# Side-chain replacements in an antibody Fv directed at a lipocalin-like protein

The target was a lipocalin-like domain-containing protein from unclassified Desulfobacterales, possibly one domain of a longer chain. Its binding site spanned strands and loops, combining charged and hydrophobic surfaces.

Target sequence: MKTFKIALFLVLMTILQTGCGTMNNAPGGNVPEDIRRVFVGMWEGEYVDHEGNLLRTWMQNRSEDGTYTIVFFHHTEEGIYKSTQKGKWWIDRHRFYEIAPDVMEEPEIYRFEILSENEIRFRSIVKDYEFIDRRIQDCHDVETI

Starting Fv: VH: QVQLLESGAVLARPGTSVKISCKASGFTISNYSIHWVKQRPGQGLEWIGGNSEKNGELMYDPKFQGRVTITADTSTSTVFMELSSLRSEDTAVYYCARLNHGRFRYWGQGTLVTVSS VL: DIQMTQSPSSLSASVGDRVTITCKASQDISERLSWYQQKPEKAPKSLIYYADILEDGVPSRFSGSGSGTDYTLTISSLQPEDFATYYCLQSYSSPYTFGGGTKVEIK

Backbone model:
């Protein structure tokens, strides 16, 4: 396999080099459509431990139909390992839900804060952590990265 | 299927100890939180302790701290609760239950402990 | 320690009645509140968690609501199988504490 550095570099360059418009389809459910629409699209994020070590990064697509695909890049001492999850997402009042049936017994639940159209903060209601998703303007399939 | 099967009823004397088992099937016990709940005859539910969903650390209600010990044997998929220095008010049904997202979704059938003076 | 004050301690109702049970926490518990049903000689059964999320298989006549310190379980149209004792639980901080229970009886 190519070195981890080369693979990560190619993925980042592909994302940065491709531009596309915002998602323009937002037929919603019964929740305020303008709030739900903010969550649709392509997103990236990272999780850093208390010591500042980057533990994982991700890229995901949240589709208008309530499905999602997320690709994680896990940073270990032995290298970077990729994993992919697919599932469903939805919003109920002020909570964000997601479930990937292959890896979860029940939905994960977050409180969220919309910082801008391009940044959303999520806080787990069960576990003691938070993260920020940042929008990316890339039209390609997350899974192929 | 997730199932919790507890050990049988116990008759004990005051001042002795009892150790109750909770055999788990359908999941790996080291990945989950198992707690214990007491119910005296005709009374409400009372939380005893269990491991934290957040970090796995054992927690006990102070009322039981020093008399209760919760342990696990992963090779037999069994969680134990030992209650020492038994008193008449320890006569109760003891449930094990698996905590998920802050609630007890799966329960054992309960173990009756009778402490006769 | 967080005290959970559940009321009423008992009630009598007829089939078809709307039943409301409340739990008040001594401090904000951030919706870490669950509801249980217990029938005689049986283990409790989880109904609702995180204040308002209904467990799979629980009839839609059950609903939960509330935030902060005040939480409510509602049965919109009581059925014969709903006669039981109901408990709330806070799991915001250790020690976890149950409400005192509400026995729902046939009138």
């Amino acid at each position: 396999m190519k070195t981890f550095k080369i693979a990560l570099f190619l993925v980042l360059m592909t994302i940065l080099q491709t531009g596309c418009g915002t998602m323009n389809n937002a037929p919603g459910g019964n929740v305020p459509e303008d709030i739900r629409r903010v969550f649709v699209g392509m997103w990236e994020g990272e999780y850093v431990d208390h010591e500042g070590n980057l533990l994982r990064t991700w890229m995901q697509n949240r589709s208008e139909d309530g499905t999602y695909t997320i690709v994680f890049f896990h940073h270990t001492e032995e290298g970077i390992y990729k994993s992919t999850q697919k599932g469903k997402w939805w919003i109920d009042r002020h909570r964000f839900y997601e479930i990937a049936p292959d890896v979860m017994e029940e939905p994960e639940i977050y409180r969220f804060e919309i910082l801008s159209e391009n940044e959303i903060r999520f806080r787990s209601i069960v576990k003691d952590y938070e993260f920020i998703d940042r929008r990316i303007q890339d039209c390609h399939d997350v899974e192929t990265i | 299927q997730v199932q919790l099967l507890e050990s049988g009823a116990v008759l004990a004397r005051p001042g002795t100890s009892v150790k109750i088992s909770c055999k788990a099937s359908g999941f790996t016990i080291s990945n989950y939180s198992i707690h214990w709940v007491k119910q005296r005859p005709g009374q409400g539910l009372e939380w005893i302790g269990g491991n934290s969903e957040k970090n796995g650390e054992l927690m006990y209600d102070p009322k039981f701290q020093g008399r209760v010990t919760i342990t696990a044997d992963t090779s037999t998929s069994t969680v134990f609760m030992e209650l020492s220095s038994l008193r008449s008010e320890d006569t109760a049904v003891y449930y094990c239950a698996r905590l998920n997202h802050g609630r007890f979704r799966y329960w054992g059938q309960g173990t009756l402990v009778t402490v006769s003076s | 320690d967080i005290q959970m004050t559940q009321s009423p301690s008992s009630l009598s109702a007829s089939v078809g009645d709307r039943v409301t049970i409340t739990c008040k926490a001594s401090q904000d518990i951030s919706e870490r509140l669950s509801w249980y049903q217990q029938k005689p000689e049986k283990a409790p059964k989880s109904l609702i968690y995180y204040a308002d999320i209904l467990e799979d298989g629980v009839p839609s006549r059950f609903s939960g609501s509330g935030s902060g310190t005040d939480y409510t379980l509602t049965i919109s149209s009581l059925q014969p199988e709903d006669f039981a004792t109901y408990y709330c639980l806070q799991s915001y901080s250790s020690p976890y504490t149950f409400g005192g229970g509400t026995k729902v009886e046939i009138k």

Residues are numbered sequentially along each chain. Binder residues are marked HC (heavy chain) or LC (light chain), and unmarked residues belong to the target. All structures and binding outcomes were computational estimates, and none was measured.

In the starting model, HC R98, HC R103 and HC R105 formed salt bridges with the acidic loop residues E105 and E106. LC E31 and LC D52 paired with target arginines, including R95, while I125 and V126 offered a hydrophobic surface to both chains.

## HC H101Q

HC H101, in CDR-H3, hydrogen-bonded to E106 and lay against V126. Under its replacement by glutamine, the interface was predicted to strengthen, and this variant became the current lead. The pose shifted, and glutamine kept the E106 bond, added one to the P107 backbone and touched I109. Its flexible amide probably suited the loop's polar groups better than a ring.

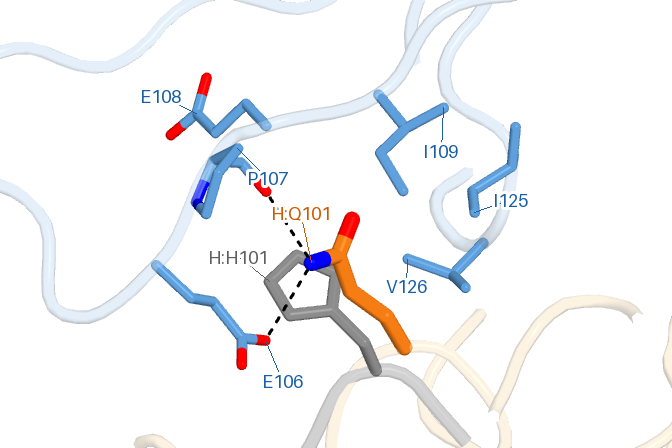
HC H101Q near E106, P107 and I109, with the old side chain gray, the new one orange and target residues blue. Throughout, dashed lines are the polar contacts of just the one model drawn; a bond that most other predictions lack is treated as absent in the text.

## HC K54L, HC Q101D and LC S30K

HC K54 rested against D128, HC Q101 bonded to E106 and P107, and LC S30 grazed R111. With these replacements included, the binder was expected to fall far short of the current lead, which was retained. No reliable pose emerged. Aspartate near E106 and lysine near R111 could both have caused repulsion, although the effects were not separated.

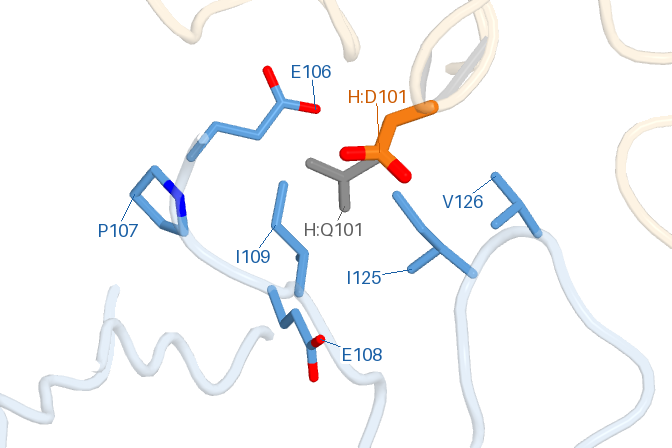
HC Q101D near E106, P107 and I109, with the variant laid onto the earlier pose.

## HC K54Q

HC K54, in CDR-H2, contacted D128. Relative to the current lead, the glutamine variant was predicted to bind about equally well, and it was not kept. Glutamine still met D128 despite a shifted pose, suggesting that the positive charge contributed little.

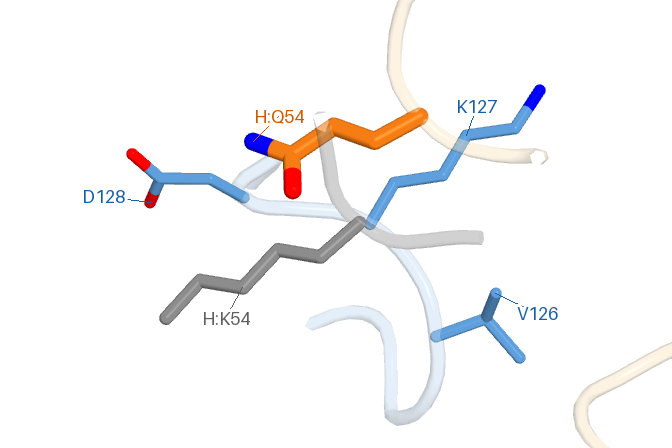
HC K54Q beside V126, K127 and D128.

## LC R32F

LC R32, in CDR-L1, hydrogen-bonded to the I125 backbone but sat close to the like charge of R111. For phenylalanine, the computed verdict was favorable, and the replacement was carried forward. The ring settled against I125, probably relieving repulsion while supplying a hydrophobic contact.

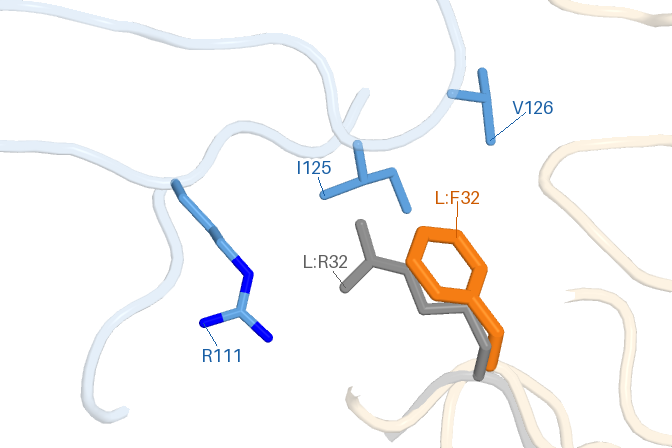
LC R32F near R111, I125 and V126.

## HC G102P, HC R103K and LC Y49N

HC G102 lightly contacted V126, HC R103 formed a salt bridge with E106, and the framework residue LC Y49 brushed E106 and I109. With these replacements, the modelled binder appeared to bind far less tightly, so they were dropped. The complex could not be placed reliably. Proline may have distorted CDR-H3, but the shortened side chains at the other positions could also have contributed.

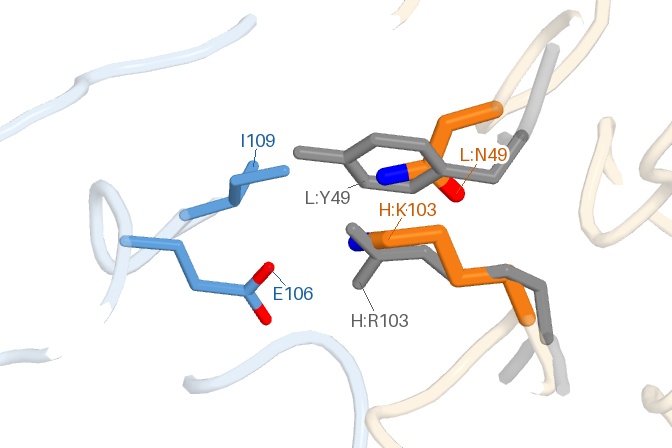
HC R103K and LC Y49N near E106 and I109, with the variant laid onto the earlier pose.

## LC S30D

LC S30 made only marginal contact with R111. Under aspartate, the predicted interface became stronger, and the variant took over as the current lead. LC D30 formed a salt bridge and a backbone hydrogen bond with R111, so charge complementarity was the likely cause.

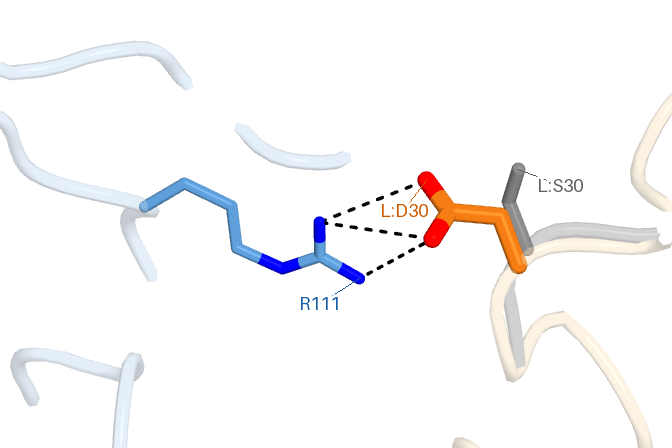
LC S30D beside R111.

## HC Y106H and LC Y50K

HC Y106 skimmed E105. LC Y50, in CDR-L2, lay against R95, I109 and I125 and hydrogen-bonded to R95 and R111. A binder carrying both replacements was predicted to perform much worse than the current lead and was discarded. Its pose was uncertain. Exchanging a ring for a positive charge between target arginines was a plausible, though unisolated, cause.

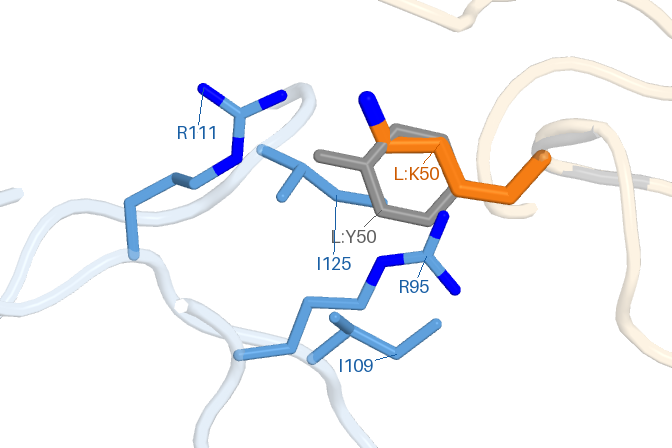
LC Y50K near R95, I109, R111 and I125, with the variant laid onto the earlier pose.

## LC F32I and LC Y50F

Both rings contacted I125, and LC Y50 also reached R95, I109 and R111. Compared with the current lead, this variant was predicted to bind better, and both replacements were adopted. LC I32 stayed on I125, while LC F50 lost the R111 hydrogen bond and gained contact with V126. LC Y49 also settled against I109. Together, the new side chains may have fitted the hydrophobic patch more closely.

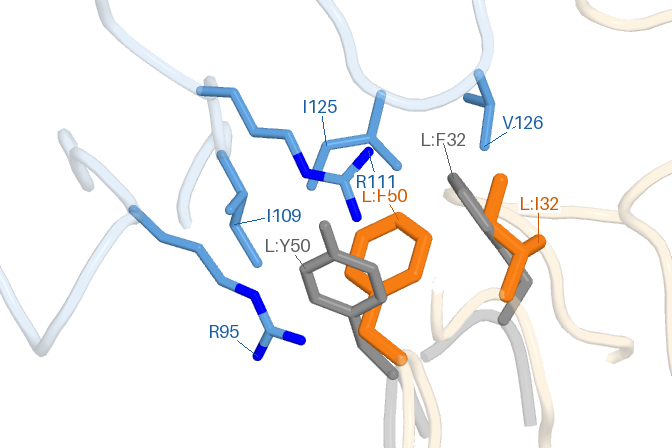
LC Y50F and LC F32I near R95, I109, R111, I125 and V126.

## LC D30A and LC I32M

LC D30 paired with R111, and LC I32 rested on I125. The computed verdict on these replacements was strongly unfavorable, leaving the current lead unchanged. Alanine kept the backbone bond but lost the salt bridge, methionine only grazed I125 and V126, and LC Y49 left I109. Both electrostatics and packing probably suffered.

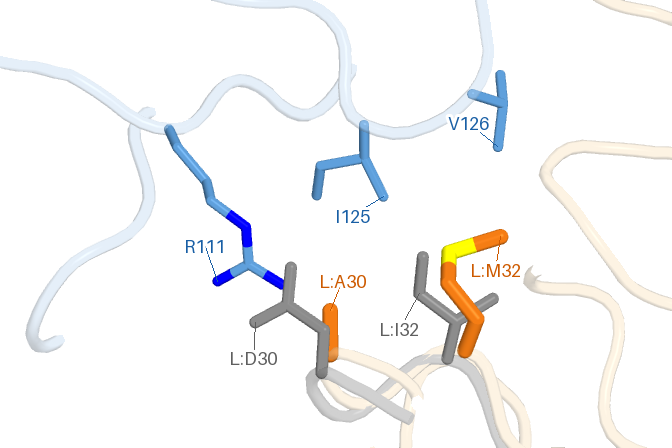
LC D30A and LC I32M near R111, I125 and V126.

## LC I32F

LC I32 contacted I125, as did LC F50. With phenylalanine restored, the binder appeared in the model to bind less tightly, so isoleucine stayed. The ring still met I125, but LC F50 traded V126 for R95 and LC Y49 lost I109. In this pose, the bulkier residue may have unsettled the other rings.

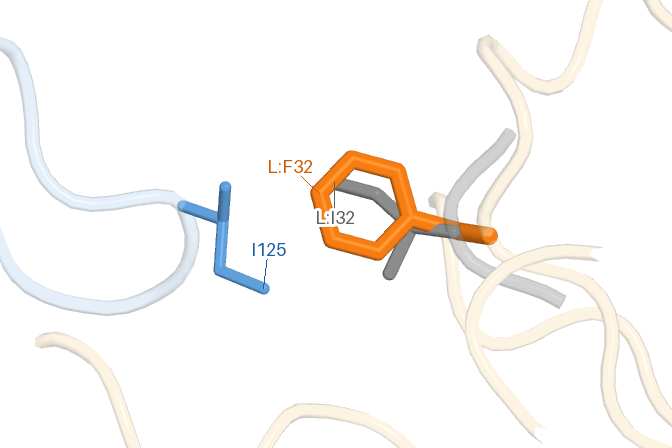
LC I32F beside I125.

## LC D30G, LC E31D and LC F50W

LC D30 paired with R111, LC E31 engaged H94, R95 and R111, and LC F50 covered I109, I125 and V126. Under these replacements, the interface was predicted to weaken greatly, and none was kept. Glycine lost the salt bridge, aspartate kept both arginines but lost H94, and tryptophan lost I125. HC Q101 also lost hydrogen bonds to E106 and I109. These losses presumably outweighed new contacts elsewhere, such as HC K54 with K127.

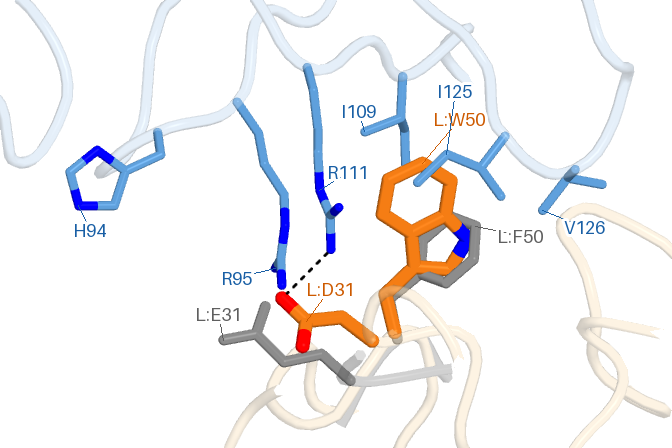
LC F50W and LC E31D near H94, R95, R111 and I125.

## HC G102S

HC G102 only just reached V126. With serine included, the binder was expected to trail the current lead by a wide margin, so glycine was retained. Serine made the same faint contact, but HC Q101 lost its bond to the I109 backbone and LC Y49 lost its I109 contact. The loop may need a conformation that glycine adopts most easily, consistent with the earlier proline variant.

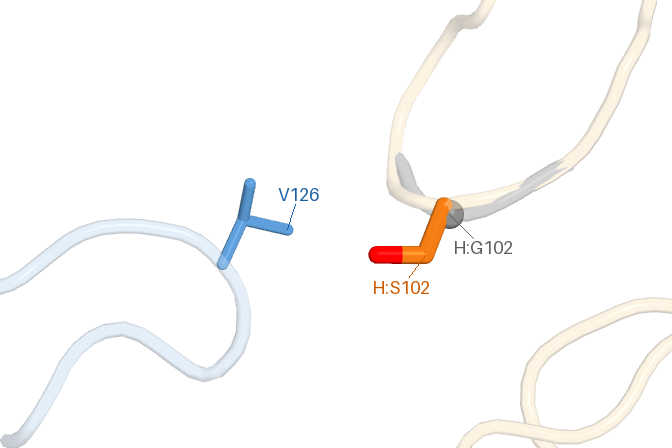
HC G102S near V126, with the old binder laid onto the new pose.

## HC K54Q, HC G56Y and LC I32F

HC K54 touched D128, HC G56 had no consistent target contact, and LC I32 lay on I125. Relative to the current lead, the combination was predicted to bind better, and it was carried forward whole. HC Q54 hydrogen-bonded to Y47 and contacted Y129, LC F32 moved to K127, and HC Q101 reached I125 and V126. LC E31 lost H94 and R95.

HC Y56 made no steady contact, so the contacts did not explain its role. Since the other replacements had been neutral or unfavorable alone in earlier leads, the gain probably depended on the combination and its rearranged interface.

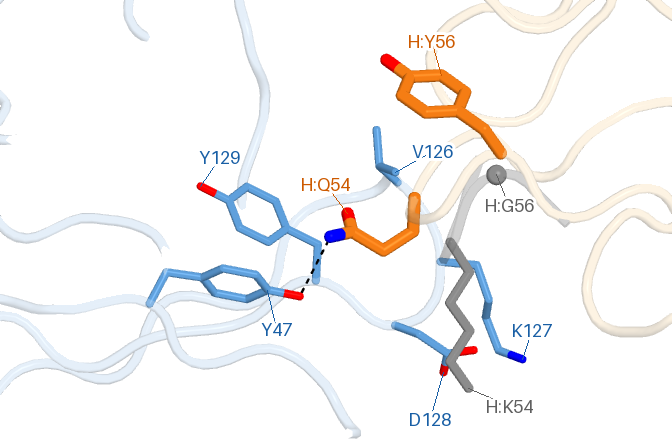
HC K54Q and HC G56Y with Y47, K127, D128 and Y129, the old binder laid onto the new pose.

## HC E53D, LC F32I and LC F50S

HC E53 contacted V126, LC F32 lay on K127, and LC F50 rested against R95, R111 and I125. For this set, the computed verdict was very unfavorable, and the current lead stood. Aspartate lost V126, isoleucine touched V126 and K127, and serine hydrogen-bonded to R95 and kept I125 but lost R111. HC Q101 also left V126. Shrinking these side chains together probably left the site less well covered.

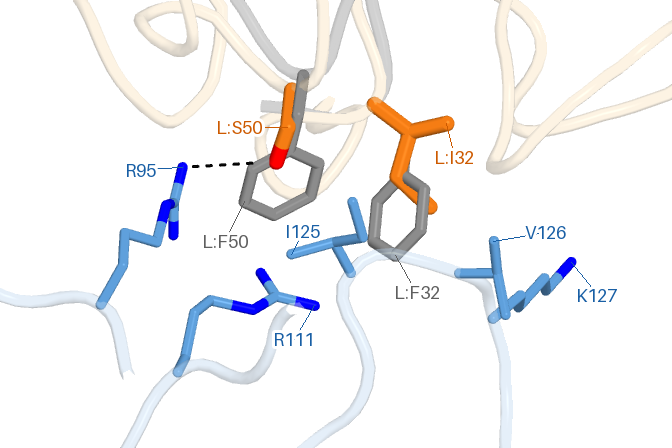
LC F50S and LC F32I near R95, R111, I125, V126 and K127.

## LC F50Y

LC F50 lay against R95, R111 and I125. With tyrosine, the binder was predicted to hold the target far less tightly, and the replacement was rejected. Tyrosine hydrogen-bonded to R95 and R111, and LC E31 regained R95, but LC D30 lost a salt bridge with R123 and LC Y49 lost I125. The hydroxyl, tolerated in earlier leads, may have disturbed this arrangement, though the contacts did not fully explain so large a decline.

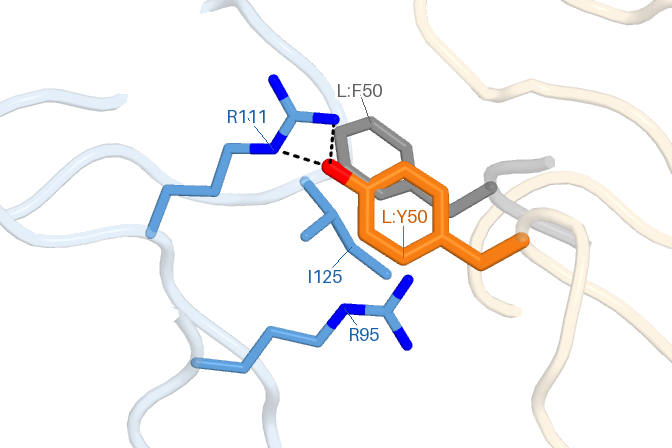
LC F50Y near R95, R111 and I125.

## The final design and the target's preferences

The best design overall carried HC K54Q, HC G56Y, HC H101Q, LC S30D, LC R32F and LC Y50F. It had a confidently modelled interface and was predicted to bind far better than the starting Fv.

Final Fv: VH: QVQLLESGAVLARPGTSVKISCKASGFTISNYSIHWVKQRPGQGLEWIGGNSEQNYELMYDPKFQGRVTITADTSTSTVFMELSSLRSEDTAVYYCARLNQGRFRYWGQGTLVTVSS VL: DIQMTQSPSSLSASVGDRVTITCKASQDIDEFLSWYQQKPEKAPKSLIYFADILEDGVPSRFSGSGSGTDYTLTISSLQPEDFATYYCLQSYSSPYTFGGGTKVEIK

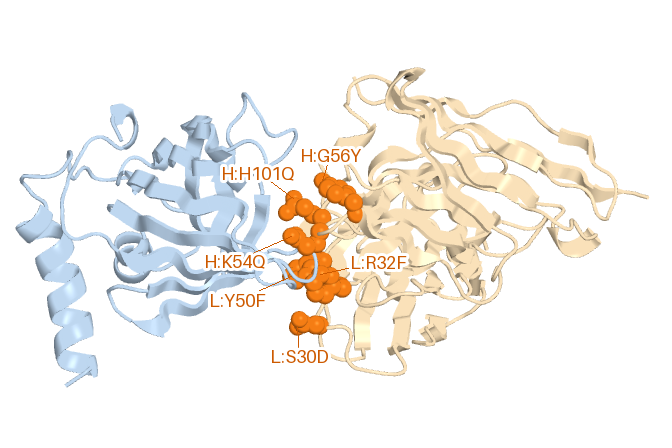
The final complex, with the target pale blue, the binder pale orange and side chains that differ from the start as orange spheres.

The predictions favored matching each charged region with its opposite. HC R98, HC R103 and HC R105 served E105 and E106, while acidic residues at LC 30, LC 31 and LC 52 served R95, R111 and R123. Glutamine at HC 101 suited E106 and the nearby backbone, with glycine preferred at HC 102.

Around I109 and I125, the models favored phenylalanine at LC 50, supported by LC Y49 and LC I53. LC 32 was best hydrophobic, with the choice between isoleucine and phenylalanine depending on context. HC Q54 reached Y47 and Y129 only in the final combination.

The predictions argued against positive charge near the target's arginines, negative charge beside E106, loss of the LC 30 carboxylate and a side chain at HC 102, although several of these were tested only in combination. Extra hydrogen bonds at LC 50 did not by themselves improve predicted binding.